# Mutations in a minibinder against glutathione S-transferase

The target is a glutathione S-transferase from a hydrothermal vent metagenome.

Target sequence: MINLYTNSDSPNAQKIAIMLAETKLPANLVNIDLTGQVAAPVEFTALSPKGSVPAIVDTKTGIKLFESTAILLYLAKKSDMLMPSDSAKQAEVMEWLMFEASRIAPSAGAWFNFKVIAPNERGDGLAYHASELEQAAVIINQRLENREYICDNFSVVDVALYPWVYFLTEFVGLSKVKLPHLMHWAENLAQRESVIRGCENHLNVKAA

Starting binder sequence: MEEVLRRFEEMQEEMKEKGARVEKRYDEEEGRYVFILKMNGEVVNVLSISRFQKRNLRMVASYFIRVVNQYKKESR

Co-folded model of the target and the binder:
């Protein structure tokens, strides 16, 4: 059983909800309040150093993880899914996975902090991170020209990147017209049964 | 009339219970719905979304709750 500590507002946590739906690993989703109105469970604060989601406990192995990318890799290995077996193809998956983890997720977090959490301002910081996110989105859009997935097959990279499309286009405000390959890819993924189910589970998690 | 408008009104009531006010307008130049959060007569945050949908409103509400909680801590 995978206990996933999550919140419907977190694109990072959504990656794991999609991954769990794709791999069909038995899972229990535990809501963590990010608004400050409800105290987090003691077991969550012990395993998540910054108090952020996602975090998991694998009750079968006793393994506890935080960091969405590490969790994706752990679940891919556990399920033998969404990771190619060929070493060169694994390296390609890893490079794009690290691109998400180092270029997208940190700037999305910083943008959110300057926009929502500490808006007193931010001035150049908000614009800087919006620009970084736009550049990253353009790079992904170019990668997806004439490709169904980021790599050869649907992989952990697609799972890691998919949740950001909503955040980037609906809140950051990146132009969908300027990102046609990214949008086409997202529309195709939205039709996958596992993506539909993972996103529904993510959006419908109840308060703990 | 619409489920989405009902959801917006629910958000306004929730924010009012927390001592805040939410106003909505449409920005025609950007093609976006703009939500303005006020506390004590001051604008304390502004968020915008491209589509007026329940999922987007839920996110706006959740974000505004965080802003309200932070505002109250800092005014202490």
């Amino acid at each position: 059983m995978i206990n996933l500590y999550t919140n419907s507002d977190s694109p990072n946590a959504q990656k794991i909800a999609i991954m769990l739906a794709e791999t069909k690993l038995p899972a229990n989703l535990v809501n963590i309040d990010l608004t400050g109105q409800v105290a987090a469970p003691v077991e969550f604060t012990a395993l998540s150093p910054k108090g952020s989601v996602p975090a998991i406990v694998d009750t079968k192995t006793g393994i506890k993880l935080f960091e969405s990318t590490a969790i994706l890799l752990y679940l891919a290995k556990k399920s033998d899914m969404l990771m190619p077996s060929d070493s060169a193809k694994q390296a390609e998956v890893m490079e794009w996975l690290m691109f998400e983890a180092s270029r997208i997720a940190p700037s999305a977090g910083a943008w959110f902090n300057f926009k929502v959490i500490a808006p007193n301002e931010r001035g150049d910081g908000l614009a800087y991170h919006a620009s970084e996110l736009e550049q990253a989105a353009v790079i992904i859009n170019q990668r997806l020209e004439n490709r169904e997935y980021i790599c050869d097959n649907f992989s952990v990279v697609d799972v890691a990147l998919y949740p950001w499309v909503y955040f980037l286009t609906e809140f950051v405000g990146l132009s969908k017209v300027k990102l046609p390959h990214l949008m086409h890819w997202a529309e195709n993924l939205a039709q996958r049964e596992s993506v539909i189910r993972g996103c529904e589970n993510h959006l419908n998690v109840k308060a703990a | 009339m619409e489920e989405v408008l009902r959801r917006f009104e629910e958000m306004q009531e929730e924010m009012k219970e927390k001592g805040a006010r939410v106003e909505k307008r449409y920005d025609e130049e950007e093609g976006r719905y703009v939500f303005i959060l006020k506390m004590n007569g001051e604008v304390v945050n502004v968020l915008s979304i491209s589509r007026f949908q329940k999922r987007n409103l839920r996110m706006v509400a959740s974000y505004f709750i965080r802003v309200v909680n932070q505002y109250k801590k800092e005014s202490r």

All structures and outcomes below are computer predictions, and none has been confirmed by experiment.

## Arg55Val and Asn69Ala

Computed binding drops sharply when Arg55Val and Asn69Ala are made together. In the starting design, which serves as the current lead, both residues sit on the binder's second helix. Arg55 rests against the target's Tyr166 and Leu203, and Asn69 hydrogen-bonds to the backbone of target Thr35. The variant has no reliably modelled placement on the target. Valine has less reach than arginine and alanine cannot make a side-chain hydrogen bond, so either change could be responsible.

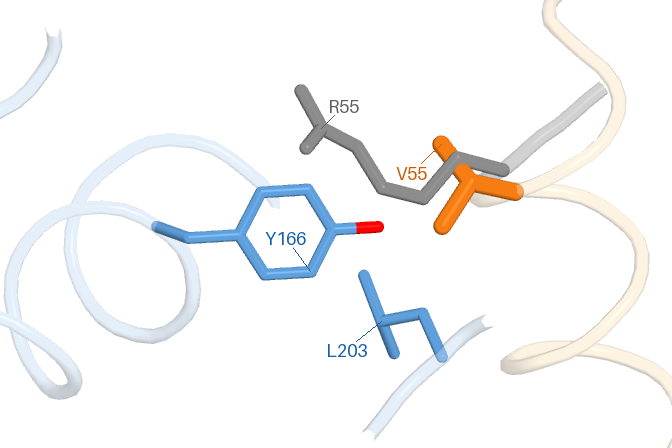
Arg55Val beside Tyr166 and Leu203, with the old side chain in gray, the new one in orange and the target's residues in blue. In every panel, a dashed line is a polar contact in that particular model; a bond that most other predictions lack is treated as absent in the text.

## Asn45Gln

With Asn45Gln, the binder is predicted to bind far more weakly. Asn45, on the binder's third strand, hydrogen-bonds to the backbone of target Lys115. Glutamine offers the same amide one carbon farther out, yet the complex can no longer be modelled with confidence. This suggests that side-chain length matters here.

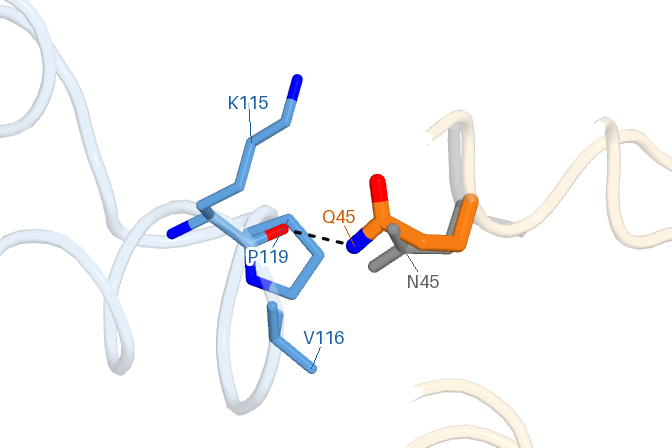
Asn45Gln with target Lys115, Val116 and Pro119.

## Val67Met

Val67Met leaves computed binding about the same. Valine and methionine both lie against target Val116 from the second helix. Elsewhere, binder Asn56 gains packing on Glu170 and binder Gln70 on Ile117, while Arg55 loses touch with Leu203. Either hydrophobic side chain seems adequate, and the current lead keeps valine.

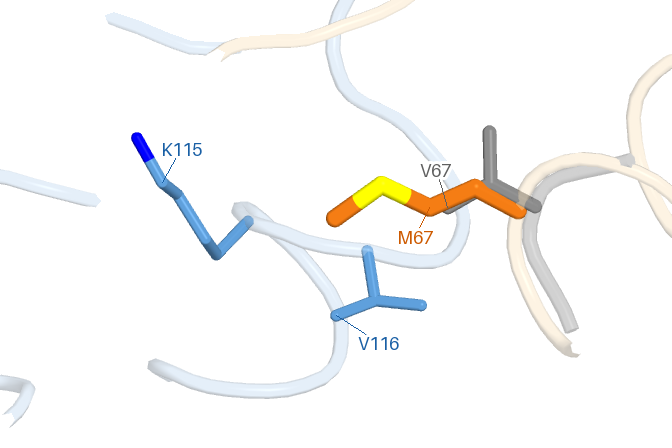
Val67Met with target Lys115 and Val116.

## Asn45Arg

Asn45Arg lowers computed binding. In place of asparagine's bond to the Lys115 backbone, arginine bonds to the backbone of target Val116 and Ile117 and leans on Pro119. Binder Arg32 gains a bond to the Phe171 backbone and Ser50 changes how it bonds to Glu170, but Val46 loses its backbone bond to Lys115 and Arg58 its bond to Ser8. As with glutamine, a longer side chain may fit poorly where this strand meets the target.

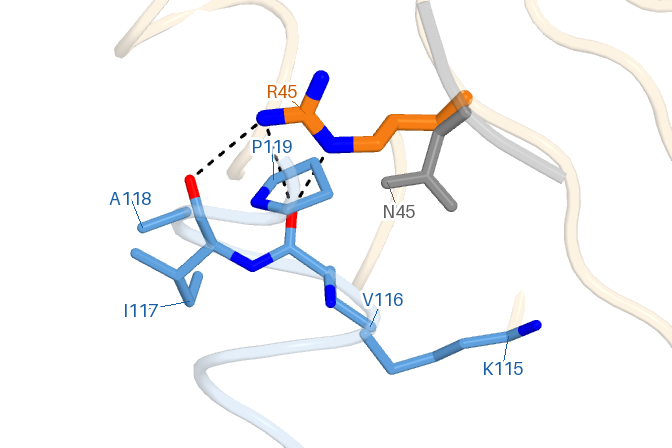
Arg replacing Asn45, shown with the target stretch from Lys115 to Pro119.

## Arg32Met and Ser75Gln

The variant carrying Arg32Met and Ser75Gln is predicted to bind more weakly. Arg32, on the second strand, hydrogen-bonds to the backbone of target Glu170, whereas methionine only grazes that residue. Position 75, near the binder's end, makes no lasting target contact as serine or glutamine. Binder Ser50 also loses its backbone bond to Glu170, and Arg55 its packing on Leu203. A looser hold on Glu170 is a possible cause, but the pair does not separate the two mutations.

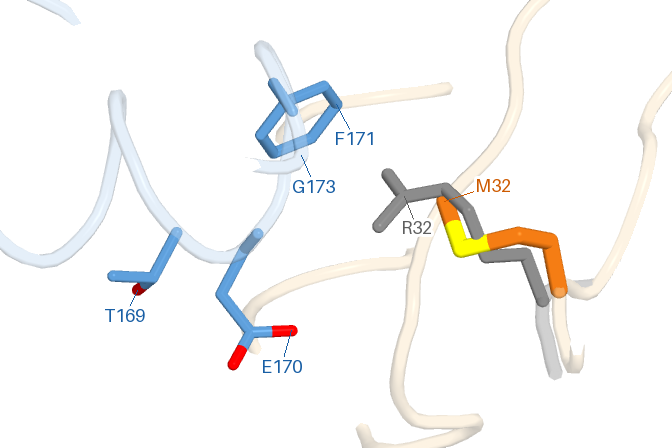
Arg32Met with target Thr169, Glu170, Phe171 and Gly173.

## Val46Asp and Met59Ile

Val46Asp and Met59Ile together make no clear difference to computed binding. On the third strand, Asp46 keeps valine's backbone bond to target Lys115 and adds a salt bridge to it. On the second helix, Ile59 covers the same target residues as methionine: Asp9, Tyr166 and Phe171. The added charge pair brings no net gain in this combination, and neither mutation is kept.

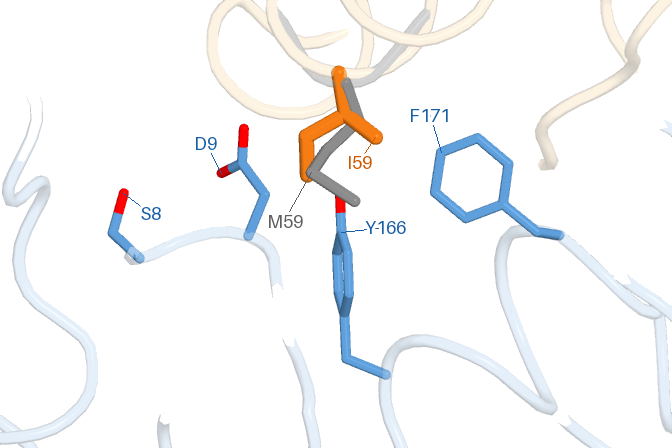
Met59Ile among target Ser8, Asp9, Tyr166 and Phe171.

## Ser50Ala

Computed binding goes up with Ser50Ala. In the loop after the third strand, Ser50 bonds to target Glu170 through both its backbone and its hydroxyl. Alanine retains only the backbone bond, so the contacts alone do not explain the gain. The hydroxyl may contribute little, since a polar group must shed water to form such a bond. This variant becomes the current lead.

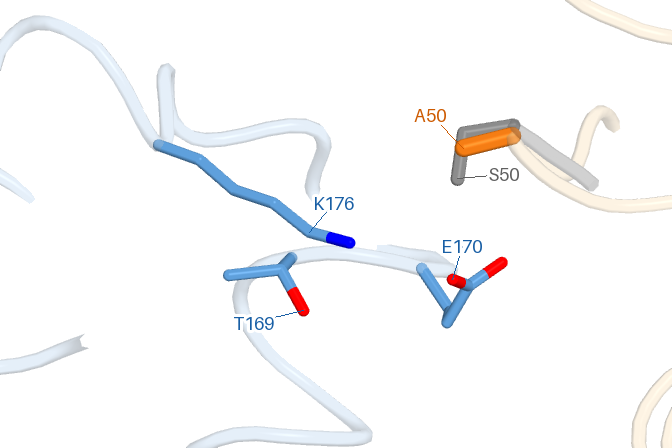
Ser50Ala near target Thr169, Glu170 and Lys176.

## Ile49Arg

Ile49Arg sends computed binding steeply down. Ile49, on the third strand, sits against the ring of target Phe171, and with arginine there no dependable complex emerges. A long, charged side chain is probably hard to accommodate at this nonpolar contact.

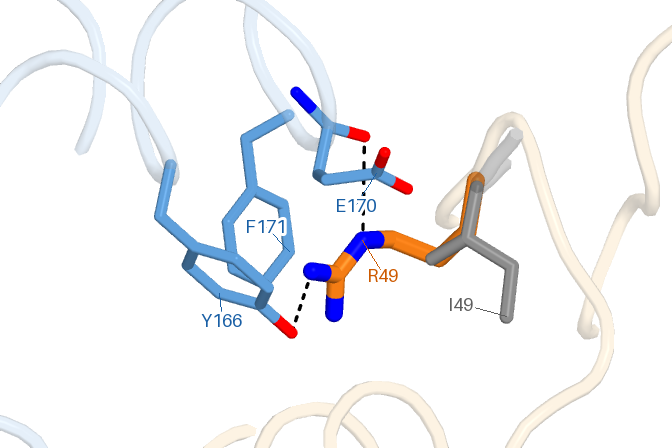
Ile49Arg with target Tyr166, Glu170 and Phe171.

## Asn56His

The Asn56His variant is predicted to bind much more weakly. Early in the second helix, Asn56 both hydrogen-bonds to and packs against target Tyr166 and Glu170. With histidine, the binder's position on the target becomes uncertain. The bulkier ring likely cannot reproduce the geometry that lets a compact amide serve both partners.

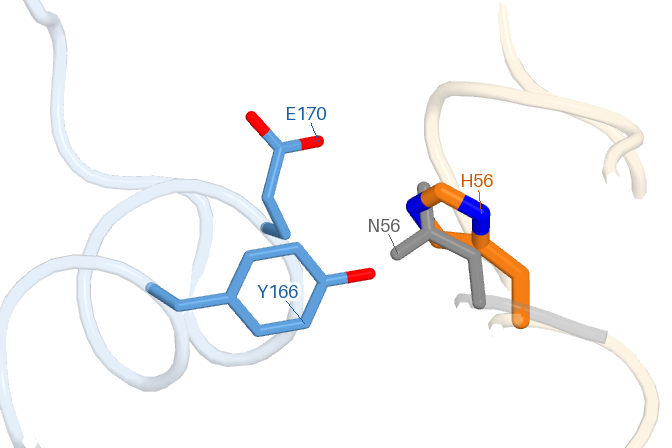
Asn56His next to target Tyr166 and Glu170.

## Lys18Pro

Computed binding goes down with Lys18Pro. In the current lead, Lys18 on the first helix hydrogen-bonds to target Gln37. Proline makes no steady contact, although binder Glu14 picks up a backbone bond to Gln37. Proline also tends to disrupt helices, so the cost could come from the lost bond, a disturbed fold or both.

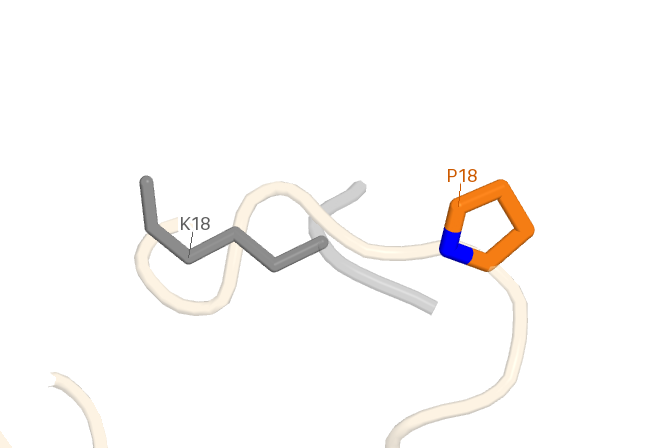
Lys18Pro, with the old binder laid onto the new pose and no target residue near enough to draw.

## Ile49Thr

With Ile49Thr, the binder is predicted to bind more tightly. Threonine packs against target Phe171 just as isoleucine does, so the contacts give no direct explanation. Threonine keeps the branched shape that suits a strand while being smaller. Taken with the arginine result, this suggests that the site prefers a compact, uncharged side chain. Thr49 joins Ala50 in the current lead.

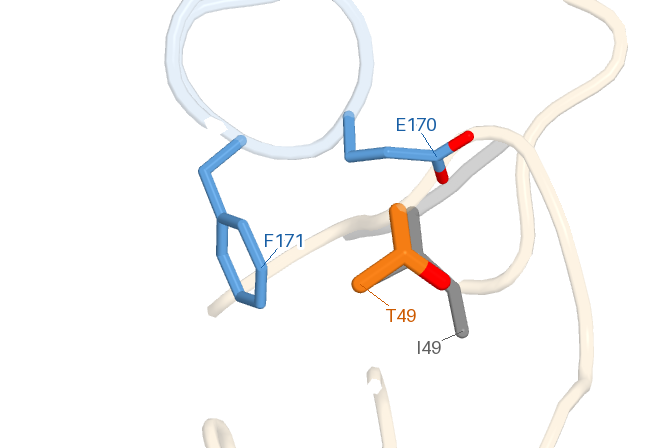
Ile49Thr with target Glu170 and Phe171.

## Asn45Asp and Arg51Tyr

Combining Asn45Asp with Arg51Tyr causes a large fall in computed binding. In the current lead, Asn45 bonds to the backbone of target Lys115 and Val116. Arg51, in the loop, holds target Glu170 through a backbone bond, packing and a salt bridge, despite lying near the like-charged Lys176. The variant yields no trustworthy pose. Aspartate lacks asparagine's hydrogen-bond donor and tyrosine cannot form the salt bridge, so either loss might account for the result.

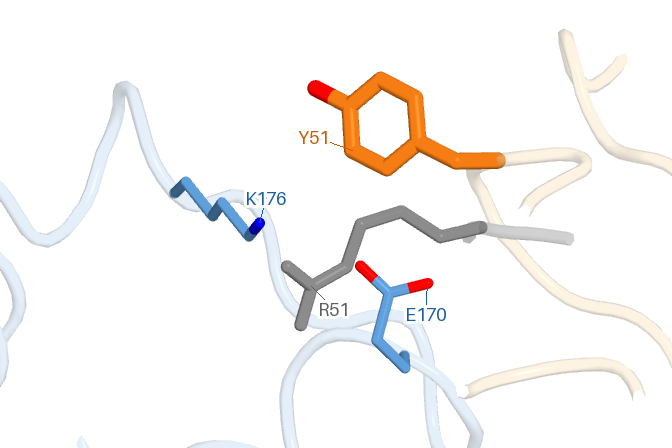
Arg51Tyr with target Glu170 and Lys176.

## Val60Leu and Arg66Met

Val60Leu and Arg66Met, both on the second helix, raise computed binding. Leu60 packs on target Phe171, as valine does. Arg66 forms a salt bridge with target Asp9 in the starting design, but in the current lead it only packs against Leu34, Thr35 and Phe112. Methionine keeps those contacts and adds Ile117. Meanwhile, binder Arg58 trades its bond to the Leu203 backbone for a salt bridge with Asp9.

An uncharged side chain plausibly suits the largely hydrophobic surroundings of position 66, and leucine may cover Phe171 more fully. Neither mutation is tested alone, and both pass into the current lead.

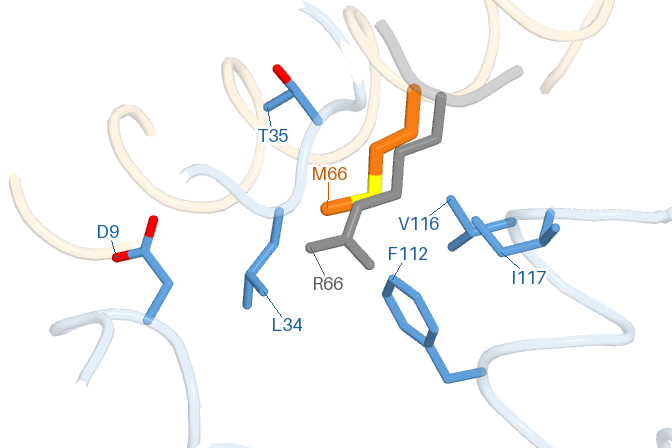
Arg66Met among target Asp9, Leu34, Thr35, Phe112, Val116 and Ile117.

## Lys24Gln and Glu74Arg

Computed binding is essentially unchanged by Lys24Gln with Glu74Arg. Position 24, on the first strand, has no persistent target contact in either form. Late in the second helix, Glu74 brushes target Asn120, and arginine brushes Ile117 instead. Binder Leu47 gains packing on Val116, while Val46 loses its backbone bond to Lys115. Both mutated positions seem too peripheral to matter much, and the current lead stays as it is.

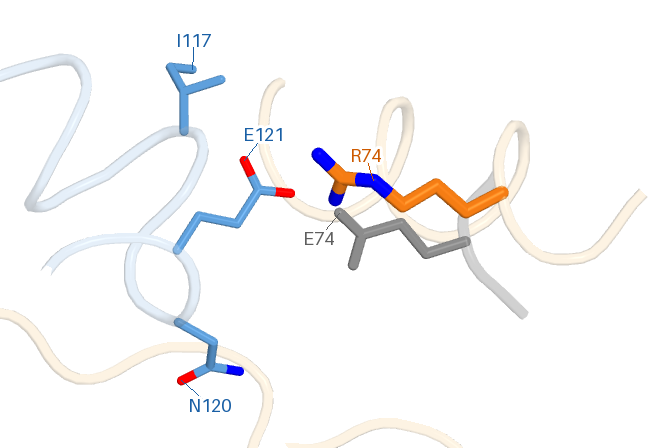
Glu74Arg near target Ile117, Asn120 and Glu121.

## Arg32Met

Made alone, Arg32Met is predicted to bind about as tightly as the current lead. Arginine's bonds to the backbone of target Glu170 and Phe171 give way to methionine packing on Gly173, and binder Ala50 loses a backbone bond to Glu170. Arg32 therefore looks replaceable here. The earlier decline alongside Ser75Gln could reflect that second mutation or the different surrounding sequence. Arginine is retained.

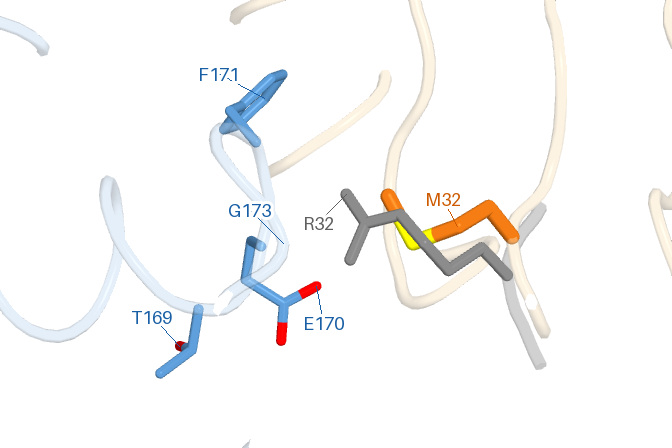
Arg32Met alongside target Thr169, Glu170, Phe171 and Gly173.

## The resulting design

The best design carries Ile49Thr, Ser50Ala, Val60Leu and Arg66Met. It is predicted to bind far more tightly than the starting design, and its interface is modelled with confidence.

Final binder sequence: MEEVLRRFEEMQEEMKEKGARVEKRYDEEEGRYVFILKMNGEVVNVLSTARFQKRNLRMLASYFIMVVNQYKKESR

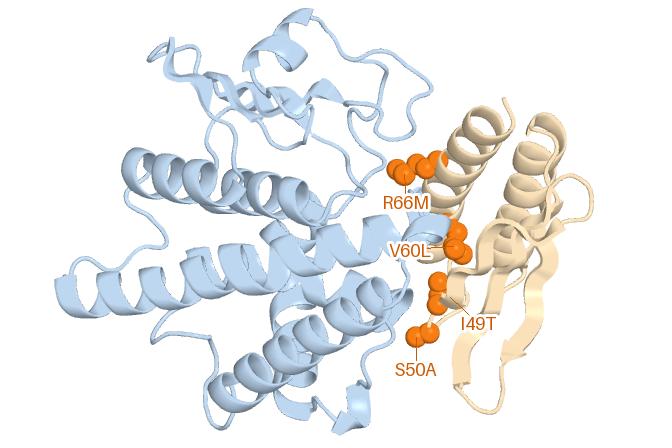
The whole final complex, with the target in pale blue, the binder in pale orange and the side chains that differ from the start as orange spheres.

## What the predictions favor for this target

The predictions favor uncharged packing around the target's Phe171, supplied by binder Thr49, Met59, Leu60 and Tyr63. Position 49 does best with a small, branched residue. Tyr63, Met66 and Val67 extend the cover over target Leu34, Phe112, Val116 and Ile117, and position 67 accepts methionine as well as valine.

Polar contacts flank this surface. Binder Asn45 suits the target backbone at Lys115, and Asn56 suits Tyr166 and Glu170, with a short amide preferred at both positions. The loop holds Glu170 through Ala50, which needs no hydroxyl, and the positively charged Arg51. The best design also pairs Arg58 and Ser62 with target Asp9, Arg55 with Tyr166, Asn69 with Thr35 and Lys18 with Gln37, though their individual worth is less certain.

The predictions argue against longer side chains at binder position 45, arginine at 49, histidine at 56 and proline at 18. They also disfavor the pairs Arg55Val with Asn69Ala and Asn45Asp with Arg51Tyr. An extra salt bridge or hydrogen bond does not by itself ensure tighter computed binding.